# A nanobody at the surface of a DUF6318 domain

The surface this nanobody covers on its target, a DUF6318 domain-containing protein from an unclassified Aeromicrobium, spans a helix bearing lysines and hydrophobic side chains, a glycine-rich loop with an aspartate, and neighboring strands.

Target sequence: MPPQASEDSPEGAAAFVKHYVDVFNYAAATGDVDELSRLSSPDCEGCQKYASKFRAIYSGGDRIAEKLWTLSDSDLLISRHMRVTAVINVNKGHGQTQPYKFNFDLPNEAPFVVEQLTLEETS

Starting nanobody: QVQLVESGGGLVQPGGRLRLSCAASGFTIPPWLMQWYRQSPGTERELVAAITAITGGTDYGDSVKGRFTISRDNAKTTVYLEMNSLKPEDTATYYCSAFLPILDYWGRGTQVTVSS

This is the structural model for those sequences.
């Protein structure tokens, strides 16, 4: 984890989310969800959902061959109550990529974990 | 448009059997994971069974292991849940779901009631 991701600041929160995306991609690529789970609150239903899905896919013998999430630095927005909003390009396979807007709710101060992970729906 | 339609629910006696079906349509890429969930009023939704897209590997909730079997057809567009040795605690609305990163898609559910 980059040192900046542990800083008690808005910049630290943004760096933490970038790191979380890297850990998410590692979990997706390997089925090893241990670090993803460590960076996630047990009460984060969105986080636990994805960890559960990756575990199920890999225990069933399938593989995710491609990088799942792509995040650009310009696609982060920090708003009230340490919410980081990110536009993430999701690789759905077969040459298909689609942008989604995620909200990462973090505690008010470091050390950071993701307390809620939610997808904003487009109308 | 993605659509999941469950069927096969009903009323059965304890020890009975049912077969649920989930017809999936509107996917341009096969879902990576198909699952059955169930929910009784006042409880949280519970994972019952899962099957993977390519290898067809399966997993089950502890309360249904050995009694329920998830399977799929050759086109991987219909998923089944064979339910044997049914118990009153299996009474619930059963939901089919599909995971295609990063979204879950849900059917409307089918009711299973196990009662004398």
């Amino acid at each position: 984890m980059p040192p900046q991701a542990s800083e008690d600041s808005p910049e630290g929160a943004a760096a933490f989310v970038k790191h979380y995306v890297d850990v998410f991609n590692y979990a997706a690529a390997t089925g090893d969800v241990d670090e993803l789970s460590r960076l996630s609150s047990p009460d984060c239903e969105g986080c636990q959902k994805y960890a559960s899905k990756f575990r199920a896919i890999y225990s069933g013998g399938d593989r995710i061959a491609e990088k799942l999430w792509t995040l650009s630095d310009s696609d982060l927005l920090i708003s009230r109550h340490m919410r980081v909003t990110a536009v993430i390009n999701v690789n759905k396979g077969h040459g298909q990529t689609q942008p989604y807007k995620f909200n990462f709710d973090l505690p008010n101060e470091a050390p950071f974990v993701v307390e809620q992970l939610t997808l904003e729906e487009t109308s | 448009q993605v659509q999941l339609v469950e069927s096969g629910g009903g009323l059965v006696q304890p020890g009975g059997r049912l077969r649920l079906s989930c017809a999936a349509s509107g996917f341009t890429i096969p879902p990576w994971l198909m699952q059955w969930y169930r929910q009784s009023p006042g409880t949280e939704r519970e994972l019952v069974a899962a099957i993977t897209a390519i290898t067809g590997g399966t997993d089950y909730g502890d309360s249904v292991k050995g009694r329920f079997t998830i399977s799929r057809d050759n086109a991987k567009t219909t998923v089944y849940l064979e339910m044997n040795s049914l118990k009153p605690e299996d009474t619930a609305t059963y939901y089919c779901s599909a995971f295609l990163p990063i979204l879950d898609y849900w059917g409307r559910g089918t009711q299973v009631t196990v009662s004398s």

Every structure and binding effect described here is computed rather than measured. Numbering runs sequentially along each chain and follows no antibody scheme. Each trial makes replacements in the parent sequence, the best binder so far.

## I54K

The binder's Ile54, in CDR2, rests against target Asp62 and hydrogen-bonds to it through its backbone. Would I54K lose grip on the target?

No, the predicted grip stays about the same, and the parent sequence stands. Lysine keeps these contacts, probably because a backbone bond depends little on the side chain.

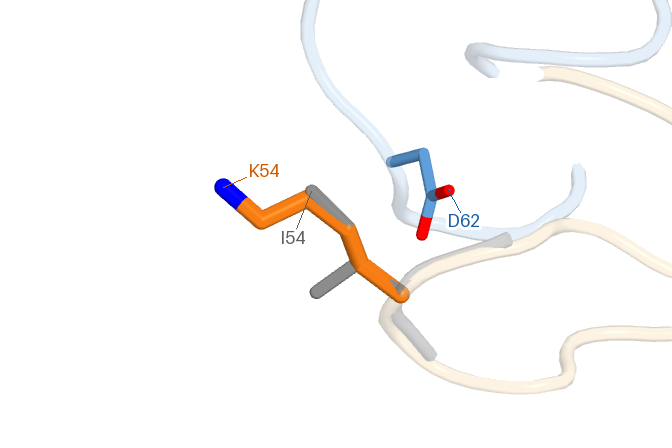
I54K beside target Asp62, with the old side chain gray, the new one orange and the target blue. The close-ups each come from a single predicted structure, whose polar contacts are dashed; the text follows the consensus of the predictions, so the two can differ.

## F99S

In CDR3, Phe99 lies against Tyr50, Lys53 and Ile57 of the target helix. Would F99S bind better or worse than the parent sequence?

Worse, by prediction, so phenylalanine stays. Serine reaches only Lys53, and the binder's Ile102 loses hold of Tyr50. The ring likely both covers the helix and supports neighboring contacts.

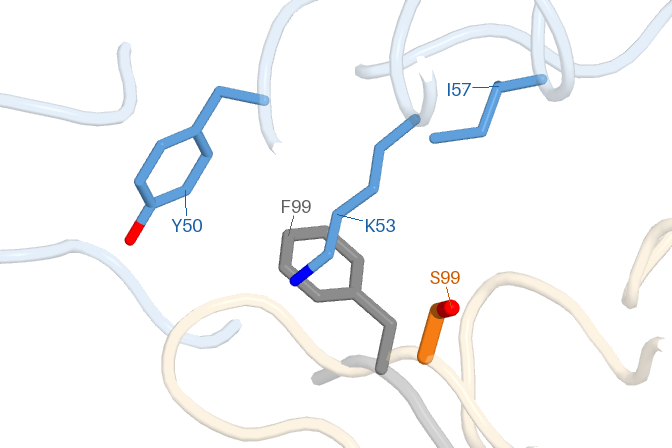
F99S with target Tyr50, Lys53 and Ile57.

## P101A

Pro101, also in CDR3, touches target Leu68. Does P101A bring about stronger binding?

Yes, stronger binding is predicted, and Ala101 enters the parent sequence. Alanine contacts target Lys92 instead. Removing proline's constraint may let the loop settle more comfortably, though the contacts alone do not explain the gain.

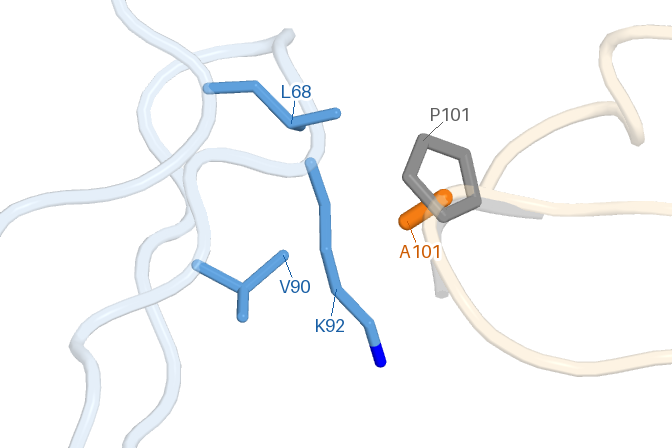
P101A with target Leu68, Val90 and Lys92.

## T52N, I102L and D104E

Thr52 in CDR2 touches target Ile57 and hydrogen-bonds to Asp62 and the Gly60 backbone. In CDR3, Ile102 nestles among the target's Tyr50, Val90, Tyr100, Phe102 and Leu119, while Asp104 forms salt bridges with target Lys49 and Lys53. How does a variant with T52N, I102L and D104E fare?

It fares far worse in the prediction and is dropped. No reliable binding arrangement emerges, so contacts cannot show which replacement is responsible.

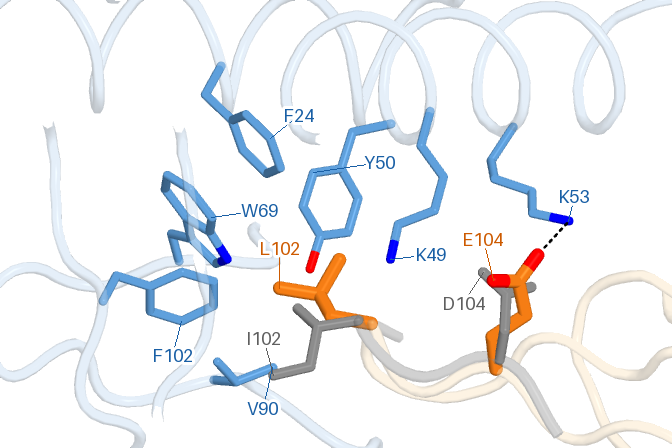
I102L and D104E near target Lys49, Tyr50, Lys53 and Trp69.

## I29V, F99Y and D104T

Ile29 in CDR1 touches target Lys92, His94 and Gln96; the binder's Phe99 covers the helix and its Asp104 pairs with the lysines there. Do I29V, F99Y and D104T make the association less stable?

No, computed stability is about the same, and the parent sequence remains. Valine loses Lys92, tyrosine preserves the ring's contacts, and threonine gives up the salt bridges. A new hydrogen bond from binder Tyr37 to target Lys53 may compensate.

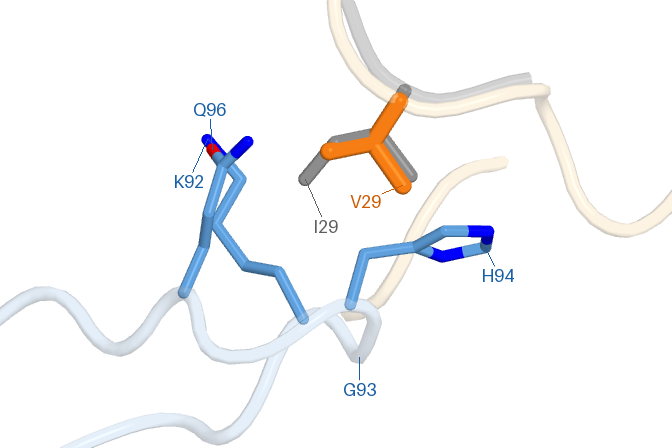
I29V with target Lys92, Gly93, His94 and Gln96.

## T52N

The binder's Thr52 sits where the target helix meets the loop, bonding to Gly60 and Asp62. Would T52N alone loosen the grip?

Yes, the predicted grip loosens greatly, so threonine stays. Asparagine bonds to the target's Ile57 backbone instead, and binder Ala53 and Ile54 lose their backbone bonds to Asp62. The longer side chain seems to push CDR2 out of register, which could suffice to explain the earlier loss with I102L and D104E.

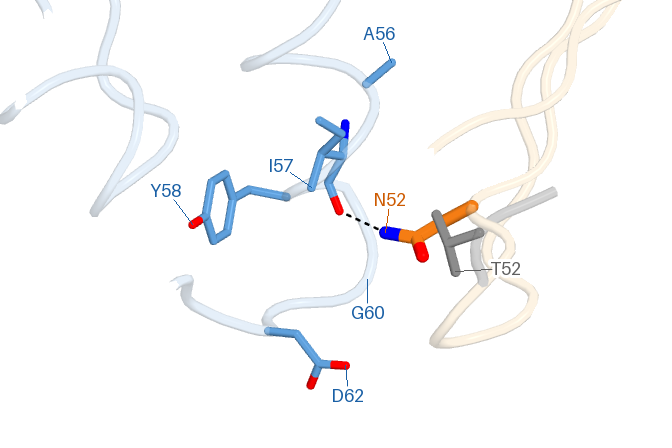
T52N with target Ala56, Ile57, Tyr58, Gly60 and Asp62.

## I29E, I102T and D104E

The binder's Ile29 lies against target Lys92, His94 and Gln96, its Ile102 occupies the pocket by target Tyr50, and its Asp104 pairs with the helix lysines. Would I29E, I102T and D104E together bind better or worse?

Better, the prediction says, and all three are carried forward. Glu29 only grazes the target, and Glu104 keeps the Lys53 salt bridge. Thr102 retains the backbone bond to Tyr50 and adds a hydrogen bond to target Trp69. Satisfying a polar group within a greasy pocket may help, but this trial does not isolate that effect.

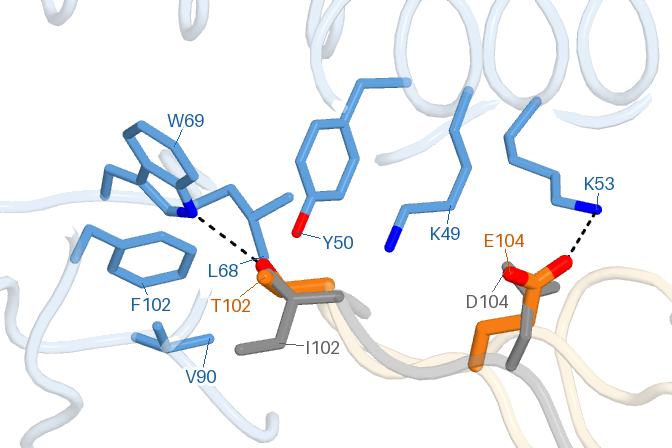
I102T and D104E near target Lys49, Tyr50, Lys53 and Trp69.

## T55R

Thr55 in CDR2 hydrogen-bonds to the target's Gly61 backbone and to Asp62. Does T55R strengthen binding?

No, predicted binding roughly matches the parent sequence, which is kept. Arginine loses threonine's side-chain bonds but still touches Gly61 and keeps the backbone bond to Asp62, which may matter more.

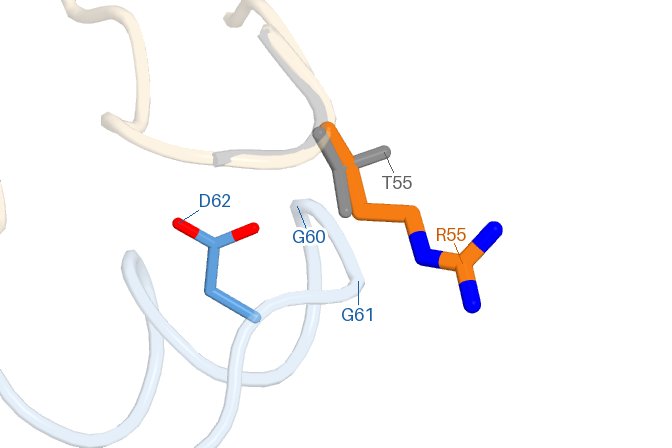
T55R with target Gly60, Gly61 and Asp62.

## T55N, S97G and F99G

On the binder, Thr55 holds the target loop, Ser97 in CDR3 makes no lasting contact, and Phe99 now covers target Tyr50, Lys53, Phe54 and Ile57. How do T55N, S97G and F99G fare together?

Far worse, by computation, and they are discarded. The variant has no dependable placement. Losing the ring is a plausible cause, given F99S, and the glycines may also slacken CDR3.

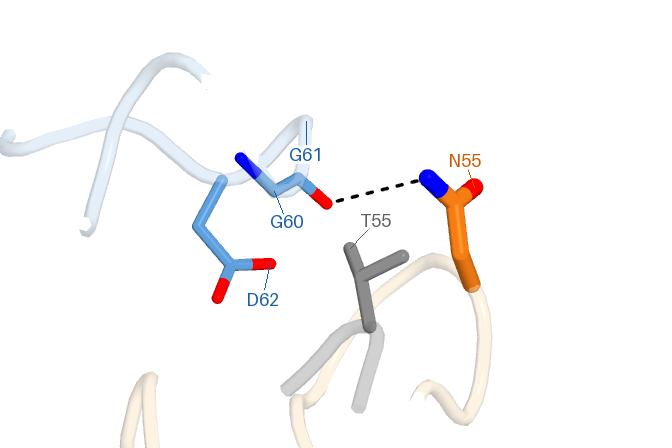
T55N with target Gly60, Gly61 and Asp62.

## E29Q, L33V and T102F

In CDR1, Glu29 brushes target Lys92 and His94, and Leu33 leans on target Lys53, Ala56 and Ile57. The binder's Thr102 bonds to target Trp69. Do E29Q, L33V and T102F destabilize the association?

Yes, the modelled association is far less stable, and the parent sequence stands. Glutamine bonds to the Lys92 backbone, while valine retains only Ile57. Phenylalanine reaches target Phe24 and Ala28 but loses the Trp69 bond. Pocket crowding and thinner helix coverage could both contribute.

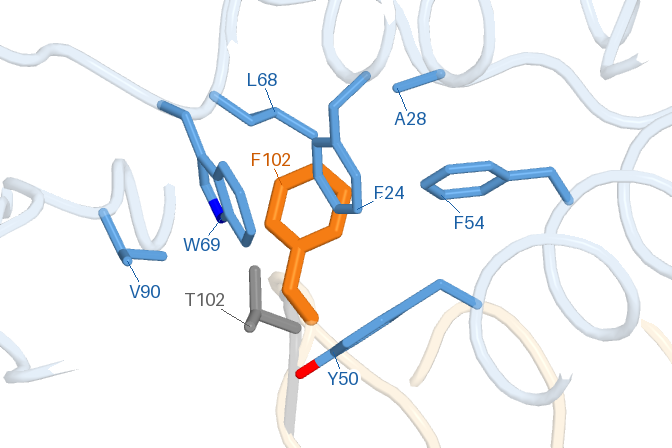
T102F among target Phe24, Ala28, Tyr50, Phe54 and Trp69.

## I54R, F99E and L103I

The binder's Ile54 meets target Asp62, its Phe99 covers the helix, and its Leu103 in CDR3 touches target Tyr100. Would a variant with I54R, F99E and L103I lose grip?

Yes, its expected grip is far looser, and it is set aside. There is no trustworthy complex to inspect, but putting a charge where the ring covers hydrophobic residues is a likely cost.

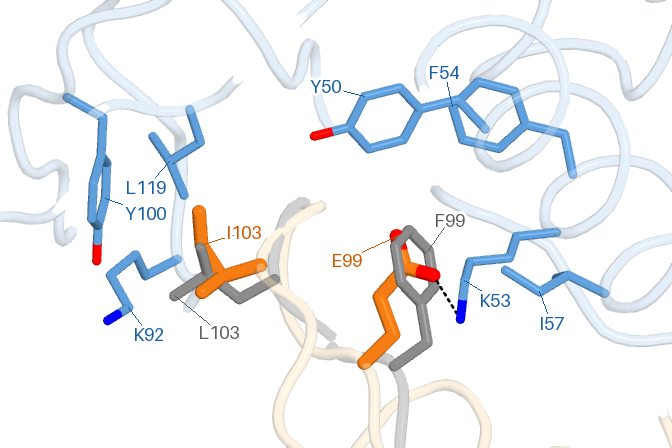
F99E and L103I near target Tyr50, Lys53, Ile57 and Tyr100.

## E29Q, T55Y and E104W

The binder's Glu29 skims target Lys92 and His94, its Thr55 bonds to the loop, and its Glu104 pairs with target Lys53. Would E29Q, T55Y and E104W bind better or worse?

Far worse, as predicted here, so none is kept. No convincing bound position is found, leaving the cause uncertain; bulky rings may fit poorly at these polar sites.

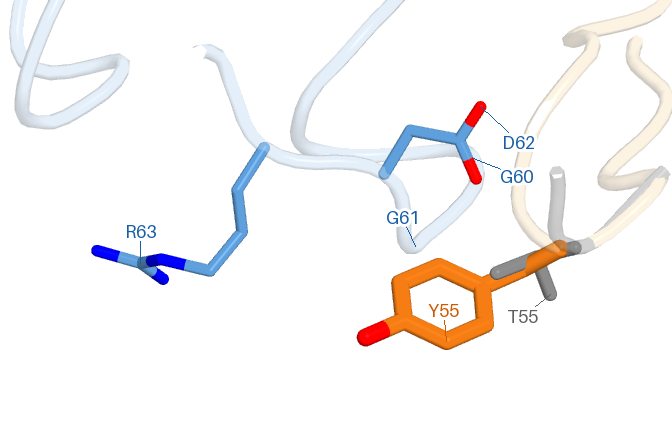
T55Y, with the variant laid onto the parent's pose, beside target Gly60, Gly61, Asp62 and Arg63.

## T102L

The binder's Thr102 sits among target Tyr50, Val90 and Phe102 and bonds to Trp69. Does T102L bring about stronger binding?

No, predicted binding weakens, and threonine stays. Leucine gains contact with target Phe24, Phe54 and Leu68 but cannot make the Trp69 bond. A compact, beta-branched shape and a polar partner appear more valuable here than extra hydrophobic contact.

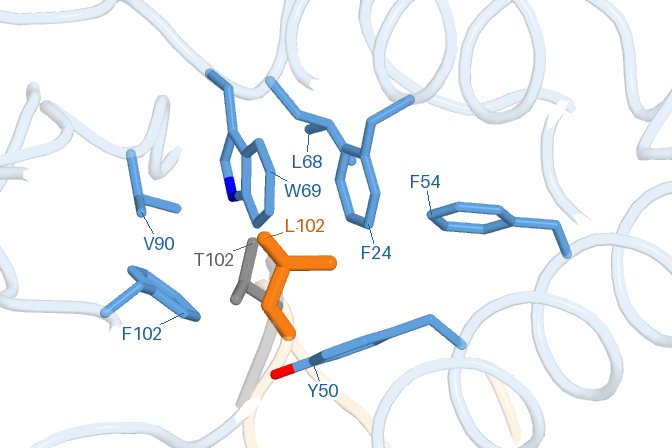
T102L among target Phe24, Tyr50, Phe54, Leu68 and Trp69.

## T55N

The binder's Thr55 bonds to target Gly61 and Asp62. How does T55N fare by itself?

About equally in the prediction, so the parent sequence is unchanged. Asparagine reproduces threonine's bonds, which points to the glycine replacements as the source of the earlier loss with S97G and F99G.

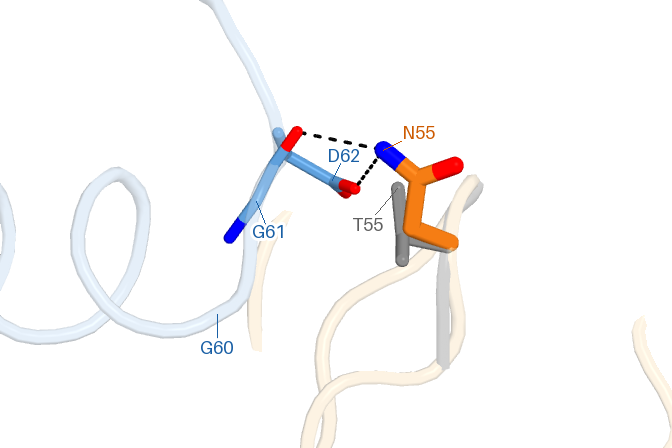
T55N beside target Gly60, Gly61 and Asp62.

## E104D

The binder's Glu104 forms a salt bridge with target Lys53. Does E104D make the association less stable?

No, computed stability is about the same, and glutamate stays. Aspartate also pairs with target Lys49, without evident benefit. The earlier gain therefore probably owes more to I29E or I102T than to D104E.

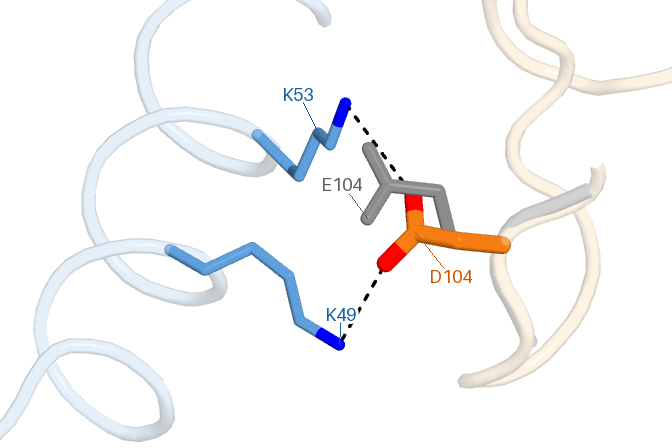
E104D with target Lys49 and Lys53.

## Q35Y, G57Q and A101W

Gln35 in CDR1 hydrogen-bonds to target Lys53, Gly57 in CDR2 scarcely reaches target Gly60, and Ala101 in CDR3 touches target Lys92. Would Q35Y, G57Q and A101W loosen the grip?

No, the predicted grip tightens, and all three are kept. Tyrosine preserves the Lys53 bond, glutamine settles against Gly60, and tryptophan spreads across target Glu66, Leu68, Asn91, Lys92 and Gly93. Binder Thr52 loses contact with Ile57 and Gly60. Broader coverage plausibly explains the gain, though no single replacement can be credited.

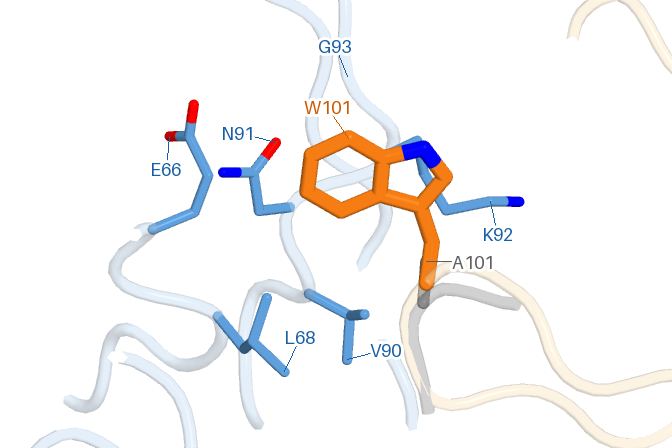
A101W with target Glu66, Leu68, Val90, Asn91, Lys92 and Gly93.

## What this target wants from a binder

The best design carries I29E, Q35Y, G57Q, P101W, I102T and D104E, and is predicted to bind far better than the starting nanobody.

Its sequence: QVQLVESGGGLVQPGGRLRLSCAASGFTEPPWLMYWYRQSPGTERELVAAITAITGQTDYGDSVKGRFTISRDNAKTTVYLEMNSLKPEDTATYYCSAFLWTLEYWGRGTQVTVSS

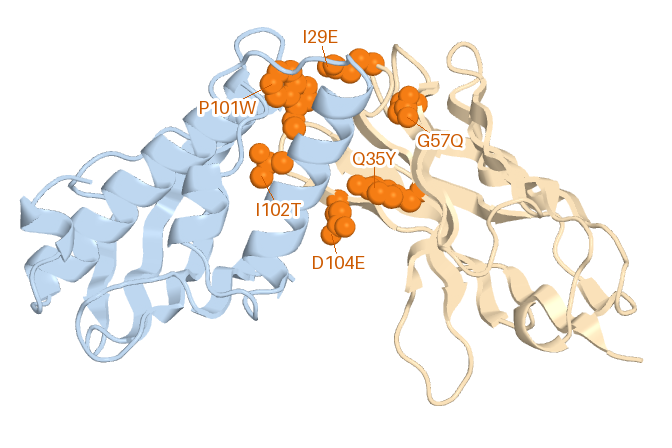
The final complex, with the target pale blue, the binder pale orange and side chains that differ from the start as orange spheres.

Along the target helix, the predictions favor an aromatic ring at binder position 99, accompanied by the untested hydrophobic residues Trp32 and Leu33. Target Lys53 takes a hydrogen bond from position 35 and a salt bridge from either acid at 104. At the Asp62 loop, they favor intact CDR2 backbone bonds and threonine over asparagine at 52, while 54 tolerates lysine and 55 tolerates arginine or asparagine.

In CDR3, the favored design places a compact threonine at 102 to bond with target Trp69 and has room for tryptophan at 101. The predictions argue against small or acidic residues at 99 and leucine or phenylalanine at 102, with the clearest evidence against Ser99 and Leu102, each tested alone.